The target is a CdiI immunity protein domain-containing protein from Pseudonocardiaceae.

Target sequence: MTIEHRAELNSVIYGLFRAPSLEREVAASMVEAMIAREYFLDGPQAYSQAIAQALNQADPVTADLQPPYNEADVRAFLALVHEELEKTRPWAP

Starting nanobody, numbered sequentially along the chain: DVQLVESGGGLVQPGGSLRLSCAASGFTFSTYVMGWFRQAPGKEREFIGAIDESGGKTFYAVSVKGRFTISRDNSKNTLYLQMNSLRPEDTAVYYCAALKPRGLFSLEVDYWGQGTLVTVSS

Structure prediction before any mutation:
Amino acid sequence: MTIEHRAELNSVIYGLFRAPSLEREVAASMVEAMIAREYFLDGPQAYSQAIAQALNQADPVTADLQPPYNEADVRAFLALVHEELEKTRPWAP
Amino acid sequence: DVQLVESGGGLVQPGGSLRLSCAASGFTFSTYVMGWFRQAPGKEREFIGAIDESGGKTFYAVSVKGRFTISRDNSKNTLYLQMNSLRPEDTAVYYCAALKPRGLFSLEVDYWGQGTLVTVSS
């Protein structure tokens, strides 16, 4: 993973501390927050790119932060977030 | 008046242990997520870990995972950090913080402690 996307990814990982579950409903709520730029202050393009790049690499998505979920569950959740976020295209420039 | 007062810092040899305490007053301790942060000289403040309101769920930076343990005692309004297998790179001022949830994914620091110095001397 490149350094330029690590901060965006870590913001998503930080959000998992308060997540009540790693279900699709929670992923959709996270996407709503990304679009509204609540806590997630970068644009939706940035989070989509960071997540897609992280999932395409072998390096752990939890390399810096250990949320109360294992790596496989976090990766599955990020895939759900990416799916839900891509459904909200197109995004304002 | 809100106060967060850290204690238990000091000088320790590499491989040693320390237990930090953070005594809270002036707010409803049990409704806050509590966290530990540290700041080494010339560096930015670094997140170490957090513990939820009940003490049931914890979250750690990988740099301290397996060596540091966060706990809390809501009956004593006290947050703890047990630090084991200390290394020179753990030398820093350690701060406790009270974090308030905002939305499903956001925590904001409402209160910071004054800090306690931990020096790990090789």
């Amino acid at each position: 993973m490149t350094i330029e996307h690590r901060a965006e990814l870590n913001s998503v990982i930080y959000g998992l501390f308060r997540a009540p579950s790693l279900e699709r409903e929670v992923a959709a709520s996270m996407v709503e927050a990304m679009i509204a730029r609540e806590y997630f202050l970068d644009g939706p393009q940035a989070y989509s790119q960071a997540i897609a790049q992280a999932l395409n690499q072998a390096d752990p998505v939890t390399a810096d932060l250990q949320p109360p979920y294992n790596e496989a569950d976090v990766r599955a959740f990020l895939a759900l977030v990416h799916e839900e976020l891509e459904k909200t295209r197109p995004w304002a420039p | 008046d809100v106060q967060l007062v850290e204690s238990g810092g000091g000088l320790v040899q590499p491989g040693g242990s320390l237990r930090l305490s953070c005594a809270a007053s002036g707010f409803t301790f049990s409704t806050y997520v509590m966290g530990w942060f540290r700041q080494a000289p010339g560096k930015e403040r670094e997140f170490i870990g957090a513990i939820d309101e009940s003490g049931g769920k914890t979250f750690y930076a990988v740099s301290v995972k397996g060596r540091f343990t966060i706990s809390r005692d809501n009956s004593k309004n006290t947050l703890y950090l047990q630090m084991n297998s200390l290394r020179p790179e753990d030398t820093a001022v350690y701060y406790c913080a009270a974090l308030k949830p905002r939305g499903l994914f956001s925590l904001e620091v409402d209160y910071w402690g004054q800090g306690t110095l931990v020096t790990v001397s090789s």

Nothing here was measured: all structures and binding outcomes are computational predictions.

## Variant 1: I51V and K57I

Both changes lay in the binder's CDR2. I51 only grazed target F17, whereas K57 hydrogen-bonded to the F17 backbone and rested against target F17 and P68. The predicted consequence for complex formation was a large loss, and the starting sequence remained the working design. The variant could not be placed reliably on the target. Isoleucine cannot make lysine's side-chain hydrogen bond, a plausible cause, though the two changes were not separated.

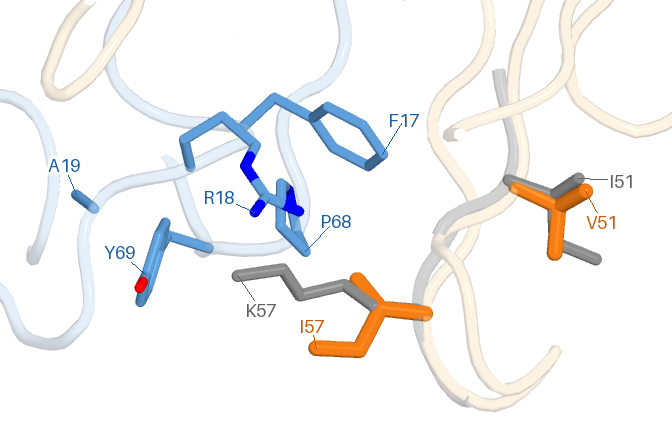
K57I and I51V laid onto the earlier pose near target F17, R18 and P68, with old side chains gray, new ones orange and target residues blue. The close-ups each come from a single predicted structure, whose polar contacts are dashed; the description keeps to bonds found in a majority of the models.

## Variant 2: R102V

R102, in the binder's CDR3, had no consistent partner on the target. Next to the working design, the R102V variant was predicted to bind about equally well, and it was not kept. The valine settled against target Y39, a contact apparently too modest to matter alone.

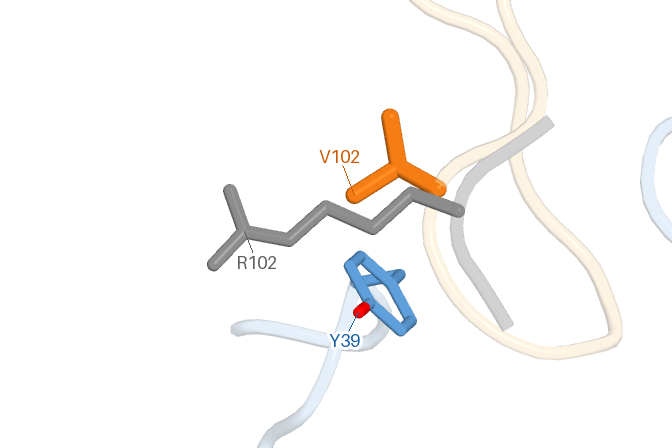
R102V beside target Y39.

## Variant 3: I51V and S106N

Binder I51 brushed target F17, and S106 in CDR3 leaned on target Y39. The computed effect of changing both was neutral, and neither change was retained. Each new residue made much the same contact as the old. Since I51V was tolerated here, K57I became the likelier cause of the loss in variant 1.

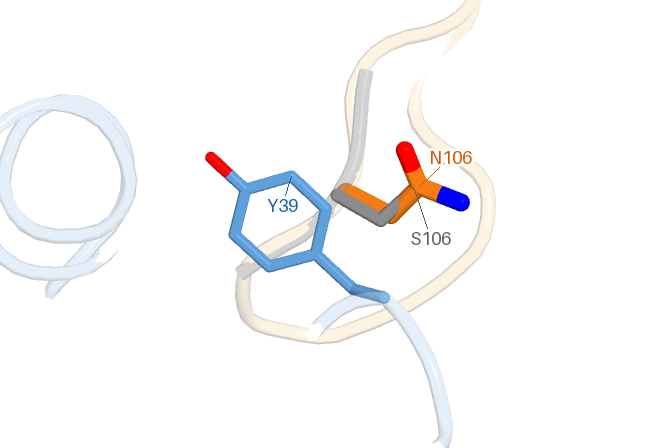
S106N beside target Y39.

## Variant 4: T58S and F59Y

In CDR2, T58 made only glancing contact with target F17 and P68, while F59 nestled among target I13, Y14, F17 and the loop from L65 to P68. The binding prediction for the pair was a large loss, and it was discarded. No dependable bound structure emerged. This largely nonpolar pocket may lack room or a partner for tyrosine's hydroxyl, although T58S could have contributed.

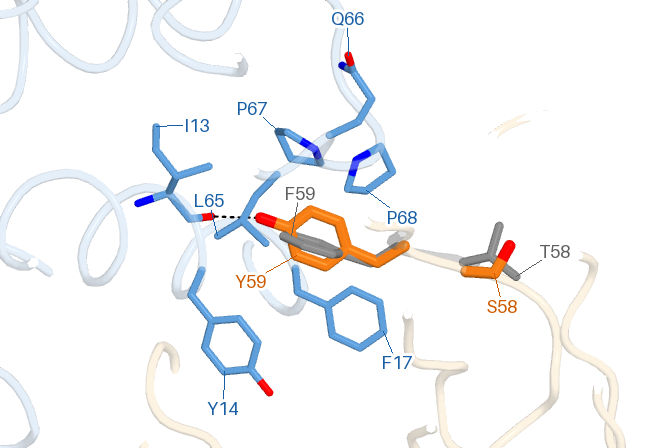
F59Y and T58S with target I13, Y14, F17 and L65 to P68.

## Variant 5: E53D and F59N

Binder E53, in CDR2, formed a salt bridge with target R18, and F59 filled the pocket beside target Y14 and F17. Predicted binding with E53D and F59N worsened sharply, so the working design stood. The complex had no trustworthy arrangement. A shorter acid might fall short of R18, and a small amide replaces little of a phenyl ring's surface; either could explain the loss.

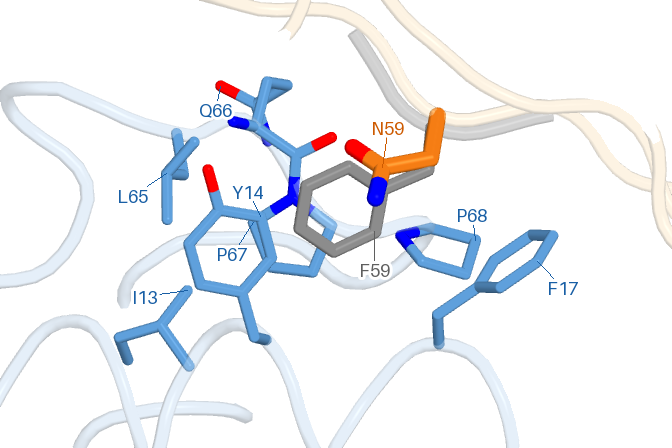
F59N laid onto the earlier pose, among target I13, Y14, F17 and L65 to P68.

## Variant 6: F59Y and F105Y

Two binder phenylalanines each received a hydroxyl: F59 in its pocket, and F105 in CDR3, which lay against target G15, V26, S29, M30 and F40. Modelled binding dropped steeply, and both changes were abandoned. No reliable contacts could be assigned. Burying a hydroxyl without a hydrogen-bond partner is costly, and that may have applied at either site.

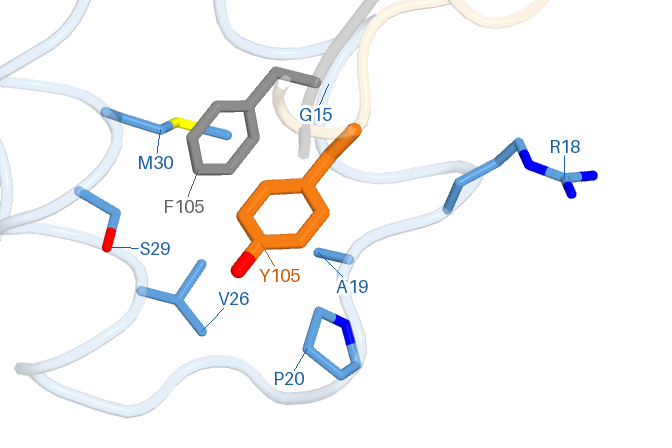
F105Y near target G15, A19, V26, S29 and M30.

## Variant 7: D52N and F105Y

D52 in CDR2 skimmed target F17 and R18, while binder F105 occupied the patch around target V26 and M30. For complex formation, the two changes meant a large predicted loss, and neither was kept. The variant found no convincing position on the target. F105Y was common to this loss and the previous one, which cast suspicion on it without isolating it.

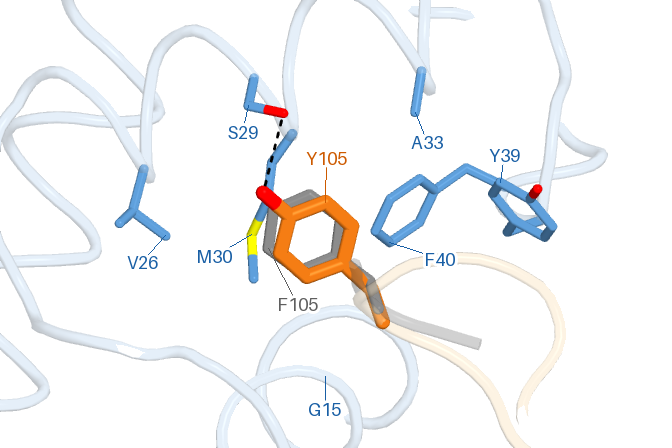
F105Y near target V26, M30, A33, Y39 and F40.

## Variant 8: R102V and S106G

In CDR3, R102 lacked a stable contact and S106 rested on target Y39. Compared with the working design, this variant was predicted to bind better, and both changes were carried forward. V102 and G106 only brushed Y39, but binder F105 gained contact with target A19. Because R102V alone had been neutral, the gain probably needed glycine, alone or with the valine. Its backbone freedom may have let the loop seat F105 more fully.

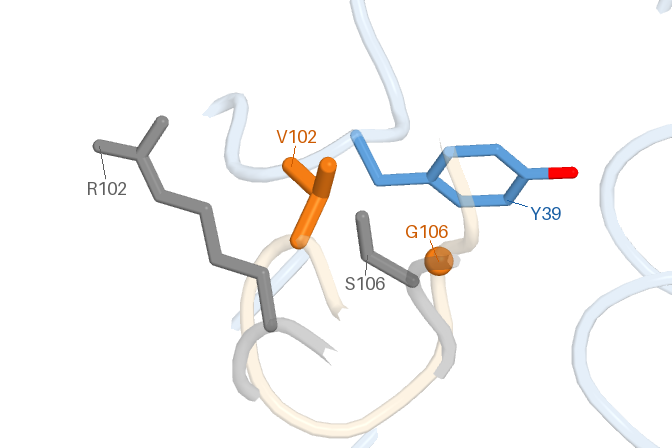
S106G and R102V beside target Y39.

## Variant 9: F59E

Binder F59 now contacted target I13, Y14, F17, L65, Q66 and P67. The computed effect of F59E on binding was unfavorable, so phenylalanine stayed. Glutamate kept only Y14 and F17, and closer contact between binder D52 and target F17 did not compensate. A charged group probably suited this nonpolar pocket poorly and could not span helix and loop as the ring had.

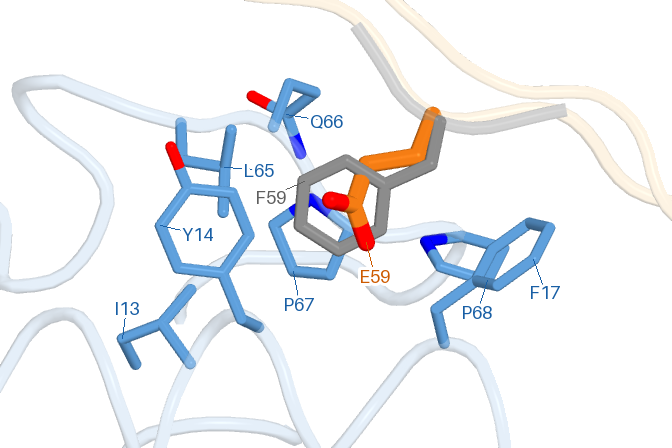
F59E among target I13, Y14, F17 and L65 to P68.

## Variant 10: V33Y

V33, in CDR1, sat against target F17. The binding prediction for V33Y was a gain, and it joined the working design. Tyrosine reached both F17 and R18 of the target. R18 lost its salt bridge with binder E53 but gained hydrogen bonds to the backbone of binder G103, L104 and G106. The larger ring may have held the arginine where CDR3 could engage it.

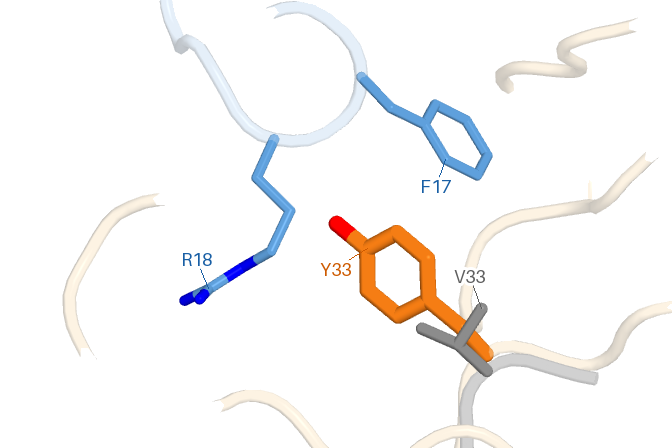
V33Y with target F17 and R18.

## Variant 11: F59W and G103E

Binder F59 bridged target Y14, F17 and the loop around L65, and the G103 backbone hydrogen-bonded to target R18. Expected binding with F59W and G103E worsened greatly, and the pair was set aside. The bound geometry was too uncertain to interpret. Tryptophan may have overfilled the pocket, or glutamate may have distorted a turn that relied on glycine.

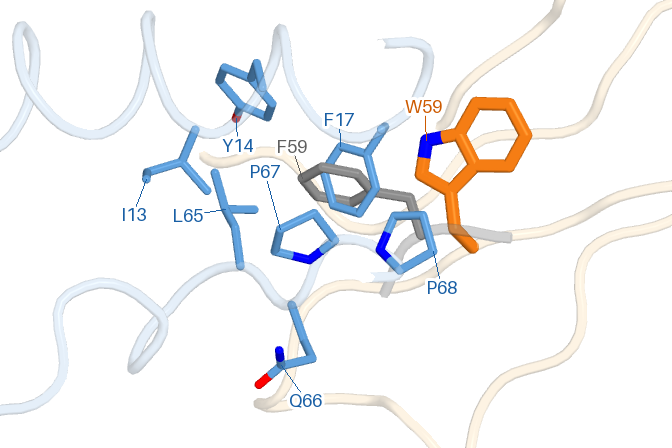
F59W among target I13, Y14, F17 and L65 to P68.

## Variant 12: F105A

Binder F105 was surrounded by target G15, A19, V26, S29, M30 and F40. With alanine there, modelled binding fell far, and the change was rejected. Alanine retained only A19, and the binder shifted. Its L104 picked up target E25, V26 and S29, while its Y33 and A50 lost contact with target F17 and its K57 lost the hydrogen bond to that residue. The ring thus seemed to anchor the orientation of the whole binder.

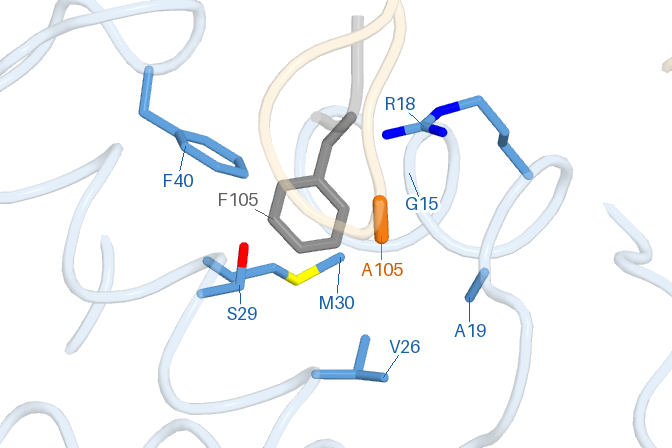
F105A near target G15, A19, V26, M30 and F40.

## Variant 13: F105E

Glutamate replaced the same binder ring, which covered target V26, M30, F40 and their neighbors. The predicted result for complex formation was a large loss, leaving the working design unchanged. No credible binding mode was found. The likely reason was the loss of aromatic surface, compounded by placing a charge in a mostly hydrophobic site.

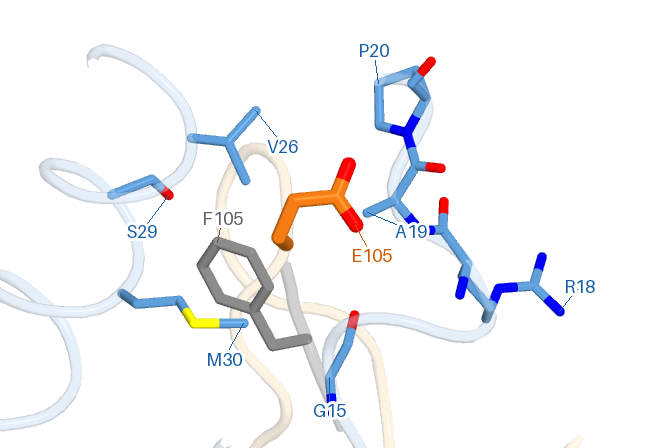
F105E near target G15, A19, V26, S29 and M30.

## Variant 14: D52E

Binder D52 made only marginal contact with target F17. The D52E variant was predicted to bind about as well as the working design and was not adopted. Glutamate stayed just as peripheral, suggesting that its extra length reached nothing useful.

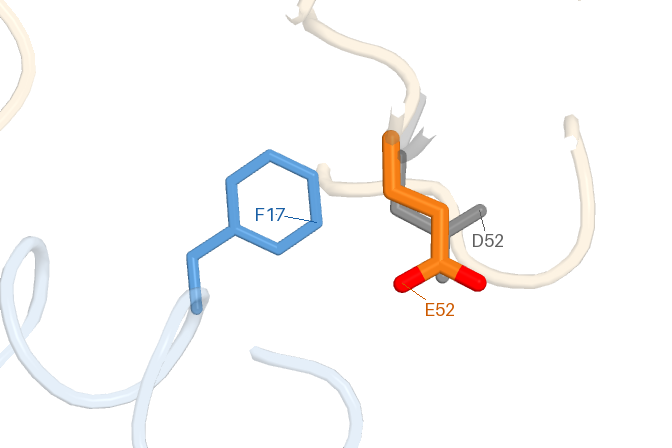
D52E beside target F17.

## Variant 15: L104R

L104, in CDR3, engaged target R18 through a backbone hydrogen bond. L104R was computed to be favorable for binding and entered the working design. Arginine formed salt bridges with target E32 and E38, a hydrogen bond to S29 and a backbone hydrogen bond to E38, and it lay against A33. Binder V102 also closed onto target Y39, and binder F105 onto A33. A long, positive side chain probably exploited acidic partners that leucine could not use.

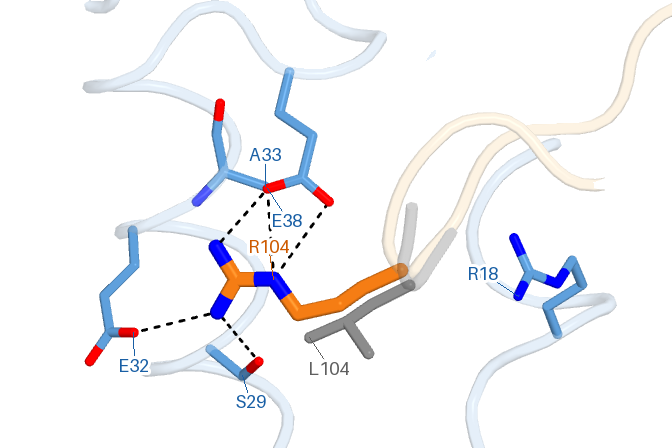
L104R with target R18, S29, E32, A33 and E38.

## Variant 16: I51M

Binder I51 sat at the fringe of target F17. The prediction for I51M was essentially no change in binding, and isoleucine was retained. Methionine made the same faint contact, as valine had earlier, so this side chain seemed to contribute little to the interface.

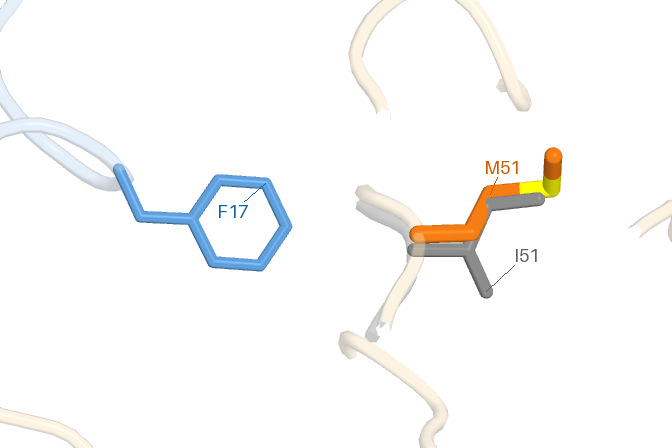
I51M beside target F17.

## Variant 17: V102D

Binder V102 rested against target Y39. Predicted binding with V102D worsened severely, and valine stayed. Aspartate only grazed target R18 and Y39, and CDR3 contacts rearranged. New ones, including a backbone hydrogen bond from binder K100 to target R18, did not offset the losses: R104's salt bridge to target E32 and F105's contacts with target A19 and V26. Since both arginine and valine had been tolerated here, negative charge was a plausible culprit, perhaps through repulsion from the target's acidic patch.

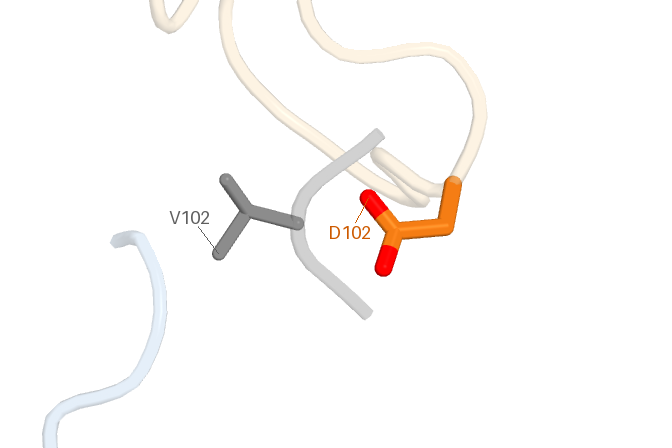
V102D with the old binder laid onto the new pose and no target residue close enough to be drawn.

## Variant 18: G56S and R104L

G56 in CDR2 had no lasting target contact, while binder R104 engaged target S29, E32, A33 and E38. With both changed, modelled binding dropped, and neither change was kept. Serine found no regular partner, and leucine merely brushed target R18 and S29. This mirrored variant 15, pointing to the lost arginine interactions, though G56S was not tested alone.

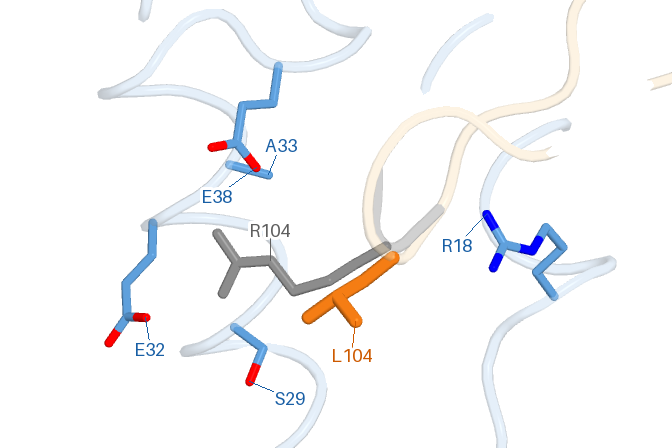
R104L with target R18, S29, E32, A33 and E38.

## The final design and what the target favors

The best design was variant 15, carrying V33Y, R102V, L104R and S106G. It was predicted to bind far better than the starting nanobody, with a confidently modelled interface.

Final sequence: DVQLVESGGGLVQPGGSLRLSCAASGFTFSTYYMGWFRQAPGKEREFIGAIDESGGKTFYAVSVKGRFTISRDNSKNTLYLQMNSLRPEDTAVYYCAALKPVGRFGLEVDYWGQGTLVTVSS

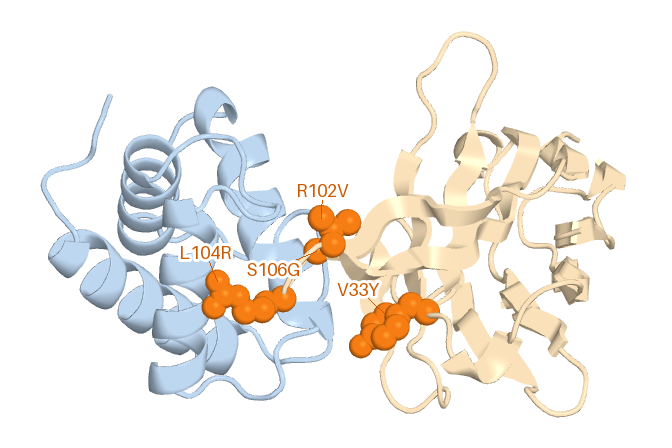
The final complex, with the target pale blue, the binder pale orange and side chains that differ from the start as orange spheres.

The predictions favor two phenylalanine anchors on the binder: F59 between the target's I13 to F17 helical surface and its L65 to P67 loop, and F105 against target A19, V26, M30 and F40. Every variant that altered either fared worse. Glutamate at either site and alanine at 105 did so on their own, while the evidence against tyrosine, tryptophan and asparagine came only from paired changes.

Around these anchors, the predictions favor tyrosine at binder position 33 against target F17 and R18, and arginine at 104 to pair with target E32 and E38. They also favor valine at 102 beside target Y39 together with glycine at 106, whose backbone joins that of G103 in holding target R18. Binder K57 is probably worth keeping. The framework contacts of F47, Y60, V62 and K65, mainly with the target's A63 to Q66 loop, persisted but were never varied, and conservative single changes at binder positions 51 and 52 offered nothing. Above all, the predictions favor leaving both phenylalanines intact and avoiding negative charge at binder positions 59, 102 and 105.